Q: The target is an Immunity protein 30 domain-containing protein from Clostridium: MNNGVFVKNCKNMSLKLFEVMEIEFEDSTEFDRQMLAMFSFGMISAYGMEEKVAVDVVSVTTEYVLIKVFKYSKEQAKTFLKLLINSTKKEQNPTYYRIIHEGIEMYYEYAKDECDKMFDRIMKMYLAFKKK

The starting binder is a nanobody: QVQLQESGGGLVQPGGSLRLSCAASGFISRNSLLSWVRQAPGEGREWVSSIVVRNGSKFYAKSVKGRFTIARDNVKNTLYLLMDSLKSDDTAVYYCAKESRPMPGEVDSWGQGTQVTVSS

Where do they meet?

A: The site is mostly helical. Target F119, M123, Y126 and L127 form a hydrophobic patch, met by binder W47, V52, F59 and P102 to P104. Around it, binder R30 and R54 form salt bridges with target E22, and binder S57 hydrogen-bonds to target D120. Numbering is sequential along each chain, with no antibody scheme. All structures and outcomes here are computed, not measured.

Q: Does the nanobody bind better with E99Y, in CDR3?

A: Yes, it is predicted to, and it becomes the baseline. Neither side chain touches the target steadily. Binder L33 gains packing on target M123, while binder R30 loses its salt bridge and binder R54 its hydrogen bond to the target's V20 backbone. These contacts do not explain the gain.

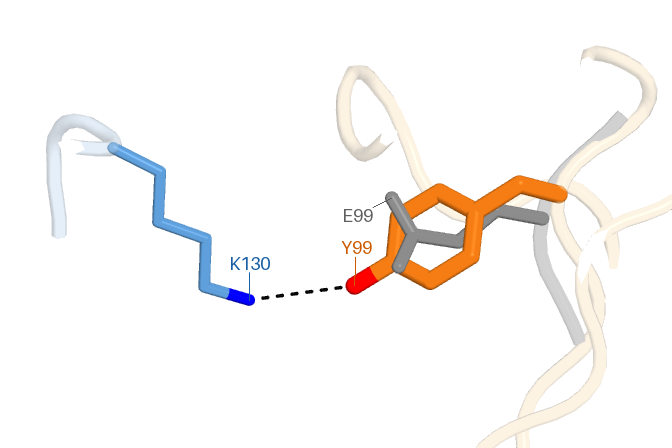
E99Y with target K130, showing the old side chain in gray, the new in orange and target residues in blue. The close-ups each come from a single predicted structure, whose polar contacts are dashed; the text goes by what most predictions agree on, which may be fewer bonds.

Q: What is your best estimate for R54K, in CDR2?

A: It weakens binding greatly, by this estimate. Arginine packs and pairs with target E22, whereas lysine only grazes it, and the pose shifts. Positive charge alone seems insufficient without arginine's reach and broad hydrogen-bonding tip.

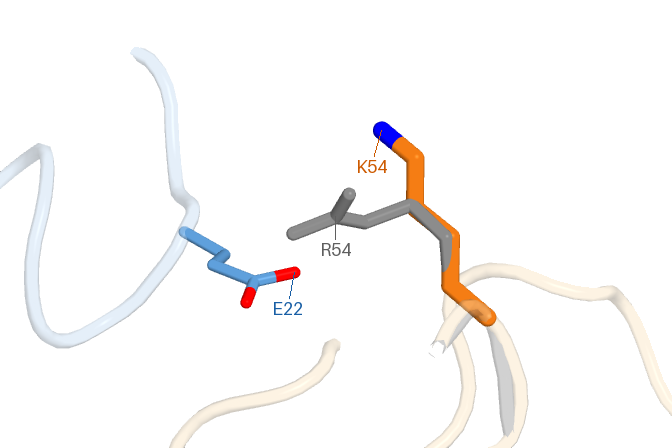
R54K with target E22, the old binder laid onto the new pose.

Q: Can the G105D variant, in CDR3, out-bind the baseline?

A: Yes, in the prediction it can, and the change is kept. Glycine has no steady contact, while aspartate brushes target K130, perhaps attracted by its charge. Binder R30 and R54 recover their lost bonds, though binder P104 leaves target M123.

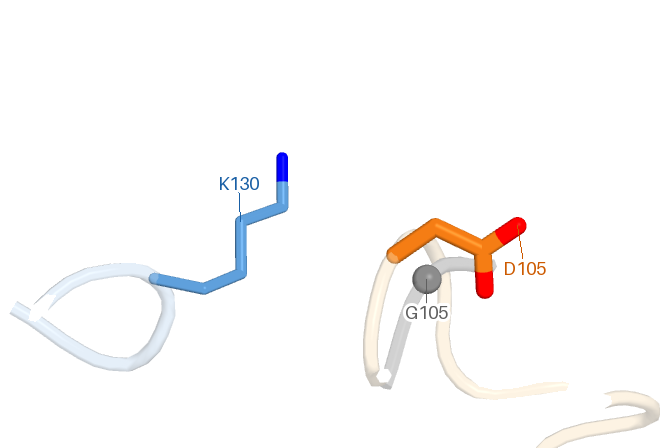
G105D with target K130.

Q: How would binding shift with N31L in CDR1, plus V52A and K58T in CDR2?

A: It is predicted to weaken sharply. Binder L31 packs against target E22, which asparagine hardly reaches, alanine keeps valine's contact with target F119, and binder position 58 has no steady contact either way. Binder M103 gains target D32, and binder P104 trades target K130 for M123. The contacts reveal no clear culprit.

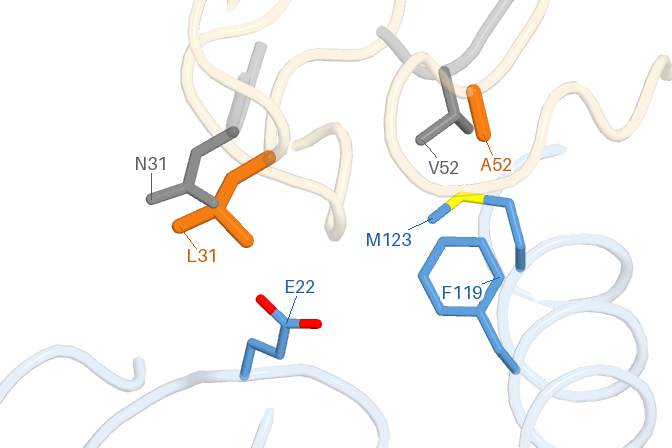
V52A and N31L with target E22, F119 and M123.

Q: Do L33F in CDR1, and P102K and P104A in CDR3, undermine what the baseline does well?

A: Yes, predicted binding falls steeply. Binder F33 extends from target M123 to Y126 and L127, but the pose shifts. The prolines lie against target F119, Y126, L127 and K130, while their replacements only skim target D27, T29, F31 and D32. Binder F59 and M103 lose some packing, although binder N31 and N55 gain hydrogen bonds. Removing both prolines may loosen the loop, but no change is isolated.

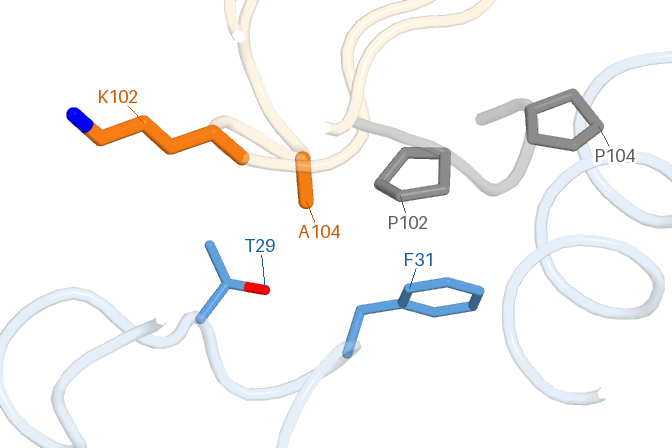
P104A and P102K with target T29 and F31, the old binder laid onto the new pose.

Q: Is a variant with R30Y and L33T in CDR1, and N55R in CDR2, worth pursuing?

A: No, it is expected to bind worse. Binder R55 replaces faint contacts with salt bridges to target E22 and D116 and packing on F119. However, binder position 30 loses target E22, position 33 loses target M123, and binder R54 loses target V20 and F119. The added arginine may compete with its neighbor.

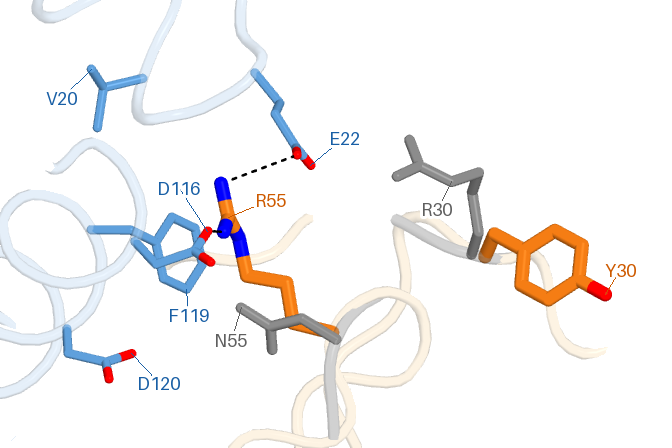
N55R and R30Y with target V20, E22, D116, F119 and D120.

Q: Does it bind better with L33Y, V52Y and M103L, one in each CDR?

A: No, the prediction is far worse, with no reliable placement on the target. The original side chains rest on target M123, on F119, and on M21, I23 and Y126, respectively. The tyrosines may crowd the patch, or leucine may lack methionine's flexible reach.

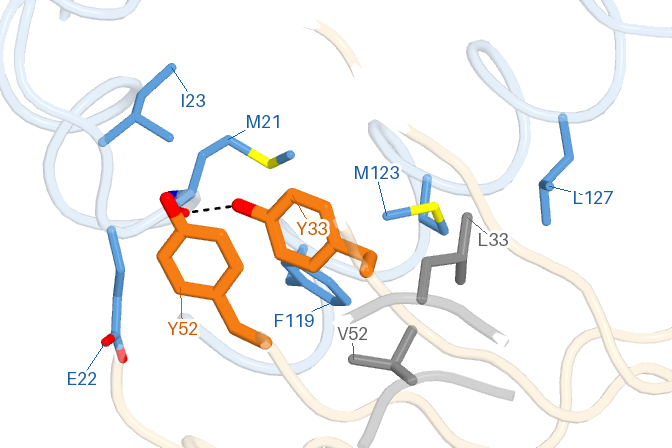
L33Y and V52Y with target M21, E22, I23, F119, M123 and L127.

Q: Would you estimate that R30K, N31H and P104I strengthen, weaken or preserve binding?

A: They weaken it greatly, by this estimate, and no dependable pose emerges. In the baseline, binder R30 pairs with target E22, binder N31 grazes it, and binder P104 sits against target Y126, L127 and K130. Disturbing either loop could be responsible.

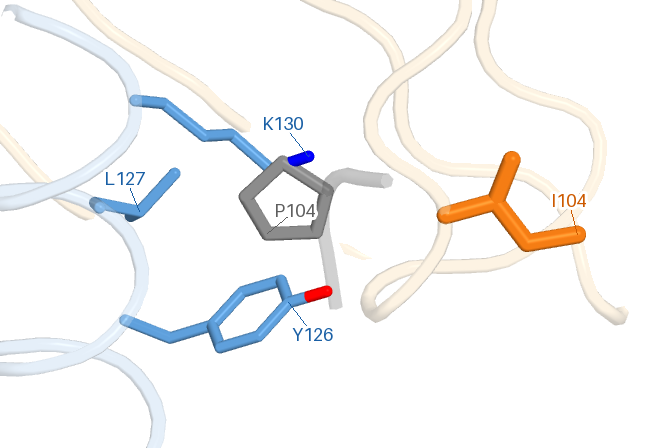
P104I with target Y126, L127 and K130.

Q: Can a variant with N31L, V52A and P104S out-bind the baseline?

A: Yes, it is predicted to, and all three changes carry forward. Binder L31 again packs against target E22, and binder A52 stays on target F119. Binder S104 exchanges proline's packing for backbone hydrogen bonds with target Y126 and K132. Binder N55 gains target F119 and D120, and binder W47 gains target K132. Some packing on target E22 and I23 goes, as does binder R101's salt bridge to target D32.

Since N31L and V52A fare badly alongside K58T, either K58T is harmful or P104S more than compensates for them, or both.

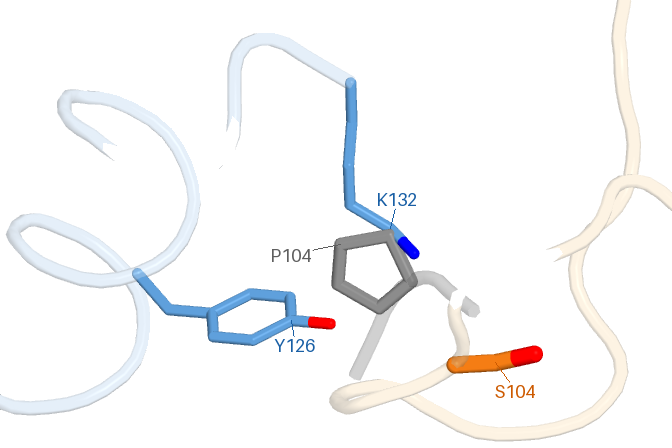
P104S with target Y126 and K132, the old binder laid onto the new pose.

Q: How would binding shift with R54W, F59Q and Y99H?

A: It is expected to weaken drastically, and the binder's position becomes uncertain. Tryptophan cannot reproduce arginine's salt bridge with target E22, and glutamine removes a ring lying across target D120, M123, K124 and L127. Binder Y99, which by now rests on target K132, goes too, so the blame cannot be divided.

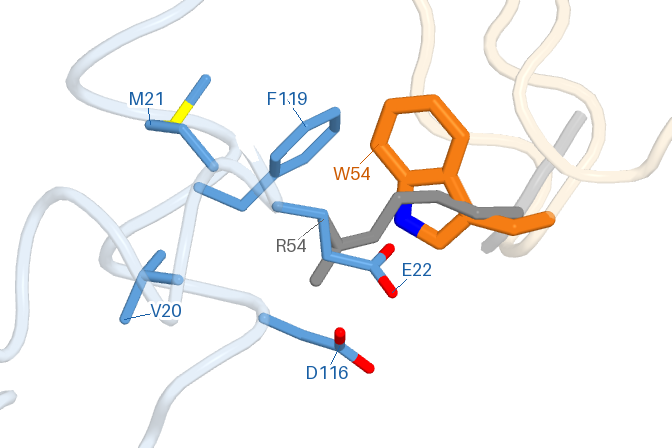
R54W with target V20, M21, E22, D116 and F119, the variant laid onto the earlier design's pose.

Q: Does D105H undermine the baseline?

A: No, predicted binding keeps pace, and the baseline retains aspartate. Binder D105 now forms a salt bridge with target K130. Histidine instead hydrogen-bonds to target T29, D32 and Y126 and packs there and on F31, while contacts with target K132 disappear. The gains and losses may cancel.

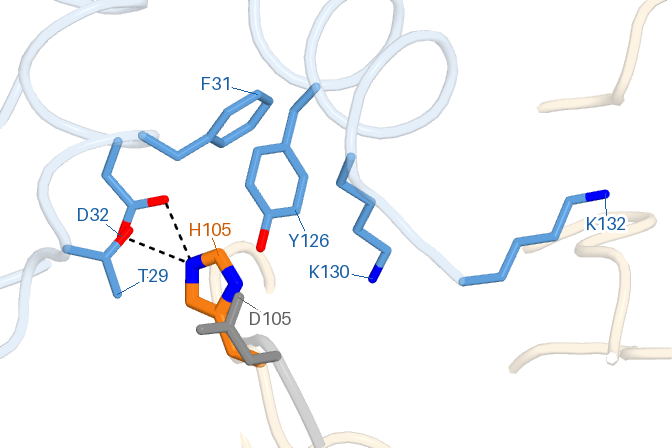
D105H with target T29, F31, D32, Y126, K130 and K132.

Q: Is the P102A variant worth pursuing?

A: Not for binding, which is computed to be about the same, so proline stays. Both residues lie against target F119 and M123, suggesting that a small nonpolar side chain suffices. Contacts with target K132 again vanish at little apparent cost.

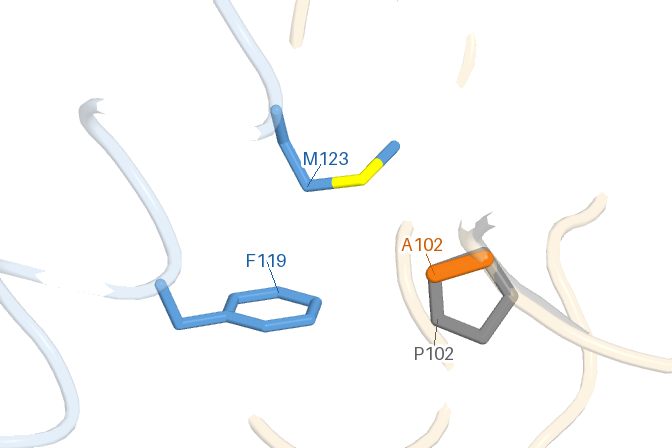
P102A with target F119 and M123.

Q: Does it bind better with L31W?

A: No, it is predicted to bind worse. Tryptophan keeps leucine's packing on target E22 and adds a hydrogen bond. Binder W47 leaves target K132, but other variants tolerate that, so the contacts leave this decline unexplained.

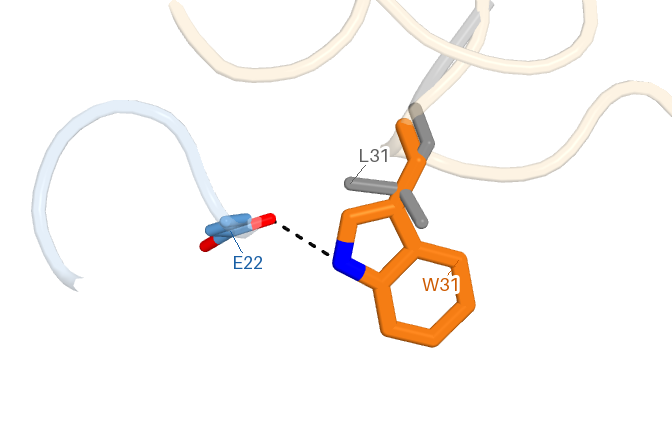
L31W with target E22.

Q: What is your estimate for F59D, in CDR2?

A: Much weaker binding is predicted, with no trustworthy pose. Phenylalanine covers target M123 and L127 and touches D120 and K124. Aspartate probably forfeits that hydrophobic cover while bringing a negative charge close to target D120.

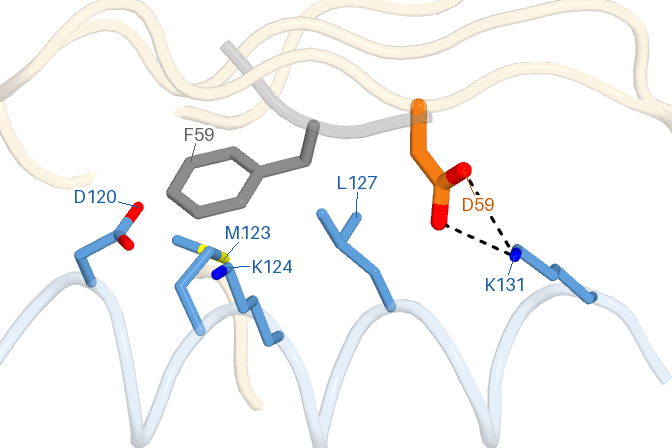
F59D with target D120, M123, K124, L127 and K131.

Q: Can the R54L variant out-bind the baseline?

A: No, it falls far short in the prediction. Leucine packs against target E22 and F119, but cannot make arginine's salt bridge to E22 or its hydrogen bond to the V20 backbone. Binder W47 and S104 also release target K132. Together with R54K, this suggests that the position needs both arginine's charge and its shape.

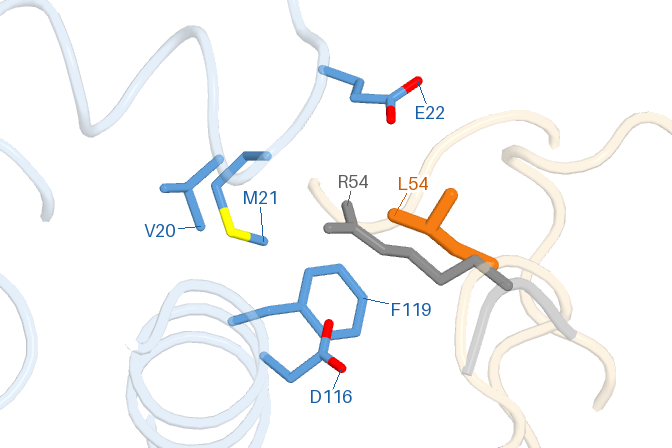
R54L with target V20, M21, E22, D116 and F119.

Q: How would binding shift with S57N, in CDR2?

A: It is expected to weaken severely, and no convincing placement remains. Serine hydrogen-bonds to target D120. Asparagine can also donate hydrogen bonds, but its larger amide may not fit where the small hydroxyl does.

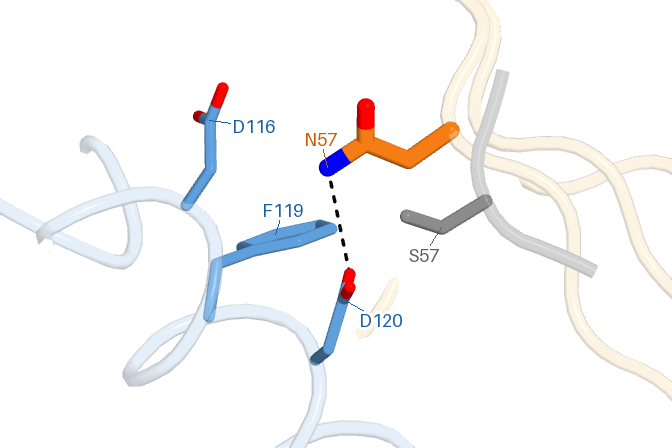
S57N with target D116, F119 and D120.

Q: Do F59Y, Y99F and R101N undermine the baseline?

A: Yes, modelled binding is far worse. Binder Y59 keeps most of phenylalanine's packing and hydrogen-bonds to target D120, while binder N55 loses its own bond there. Binder position 99 moves from target K132 to K130, and position 101 has no steady contact either way. Binder R54, P102 and M103 gain contacts, but binder S104 loses its bond to target Y126. Disrupted hydrogen bonding may contribute, though no single change can be blamed.

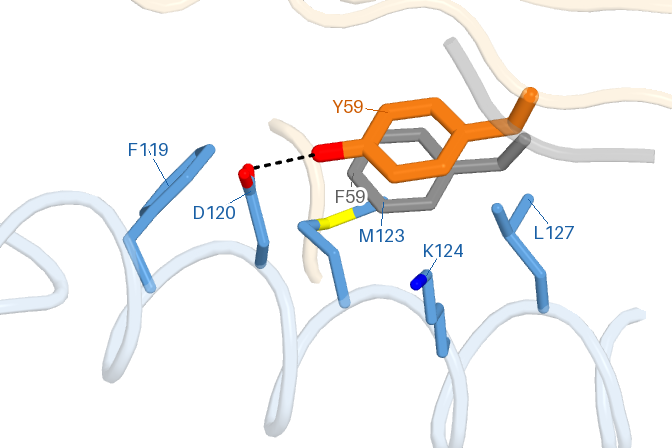
F59Y with target F119, D120, M123, K124 and L127.

Q: Which design comes out best overall?

A: The one carrying N31L, V52A, E99Y, P104S and G105D. Its interface is confidently modelled, and it is predicted to bind far better than the start: QVQLQESGGGLVQPGGSLRLSCAASGFISRLSLLSWVRQAPGEGREWVSSIAVRNGSKFYAKSVKGRFTIARDNVKNTLYLLMDSLKSDDTAVYYCAKYSRPMSDEVDSWGQGTQVTVSS

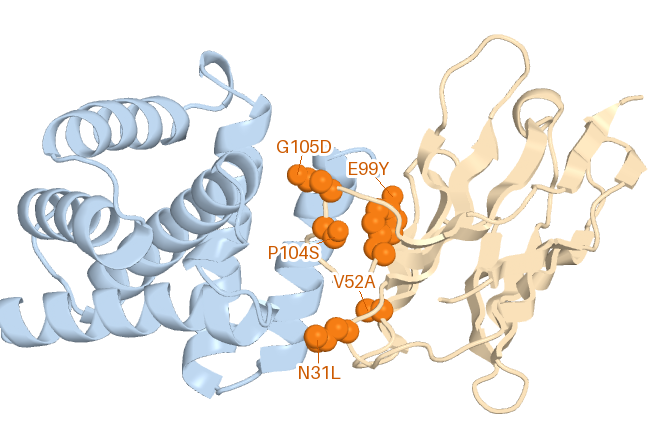
The whole final complex, with the target pale blue, the binder pale orange and side chains that differ from the start as orange spheres.

Q: What does this target want from a binder?

A: The predictions favor hydrophobic cover over target F119, M123 and L127, with precise polar partners for target E22 and D120. The clearest preferences lie in the binder's CDR2: arginine at 54, a small hydroxyl at 57 and phenylalanine at 59. Tyrosine is favored over glutamate at binder position 99, aspartate or histidine suits 105, and proline or alanine suits 102. Binder L31, A52 and S104 are supported only as a set, while binder R30, L33 and M103 make contacts whose value is never isolated.

The predictions argue against lysine or leucine at binder position 54, asparagine at 57, aspartate at 59 and tryptophan at 31. They also caution against assuming that a similar side chain or an extra contact will help.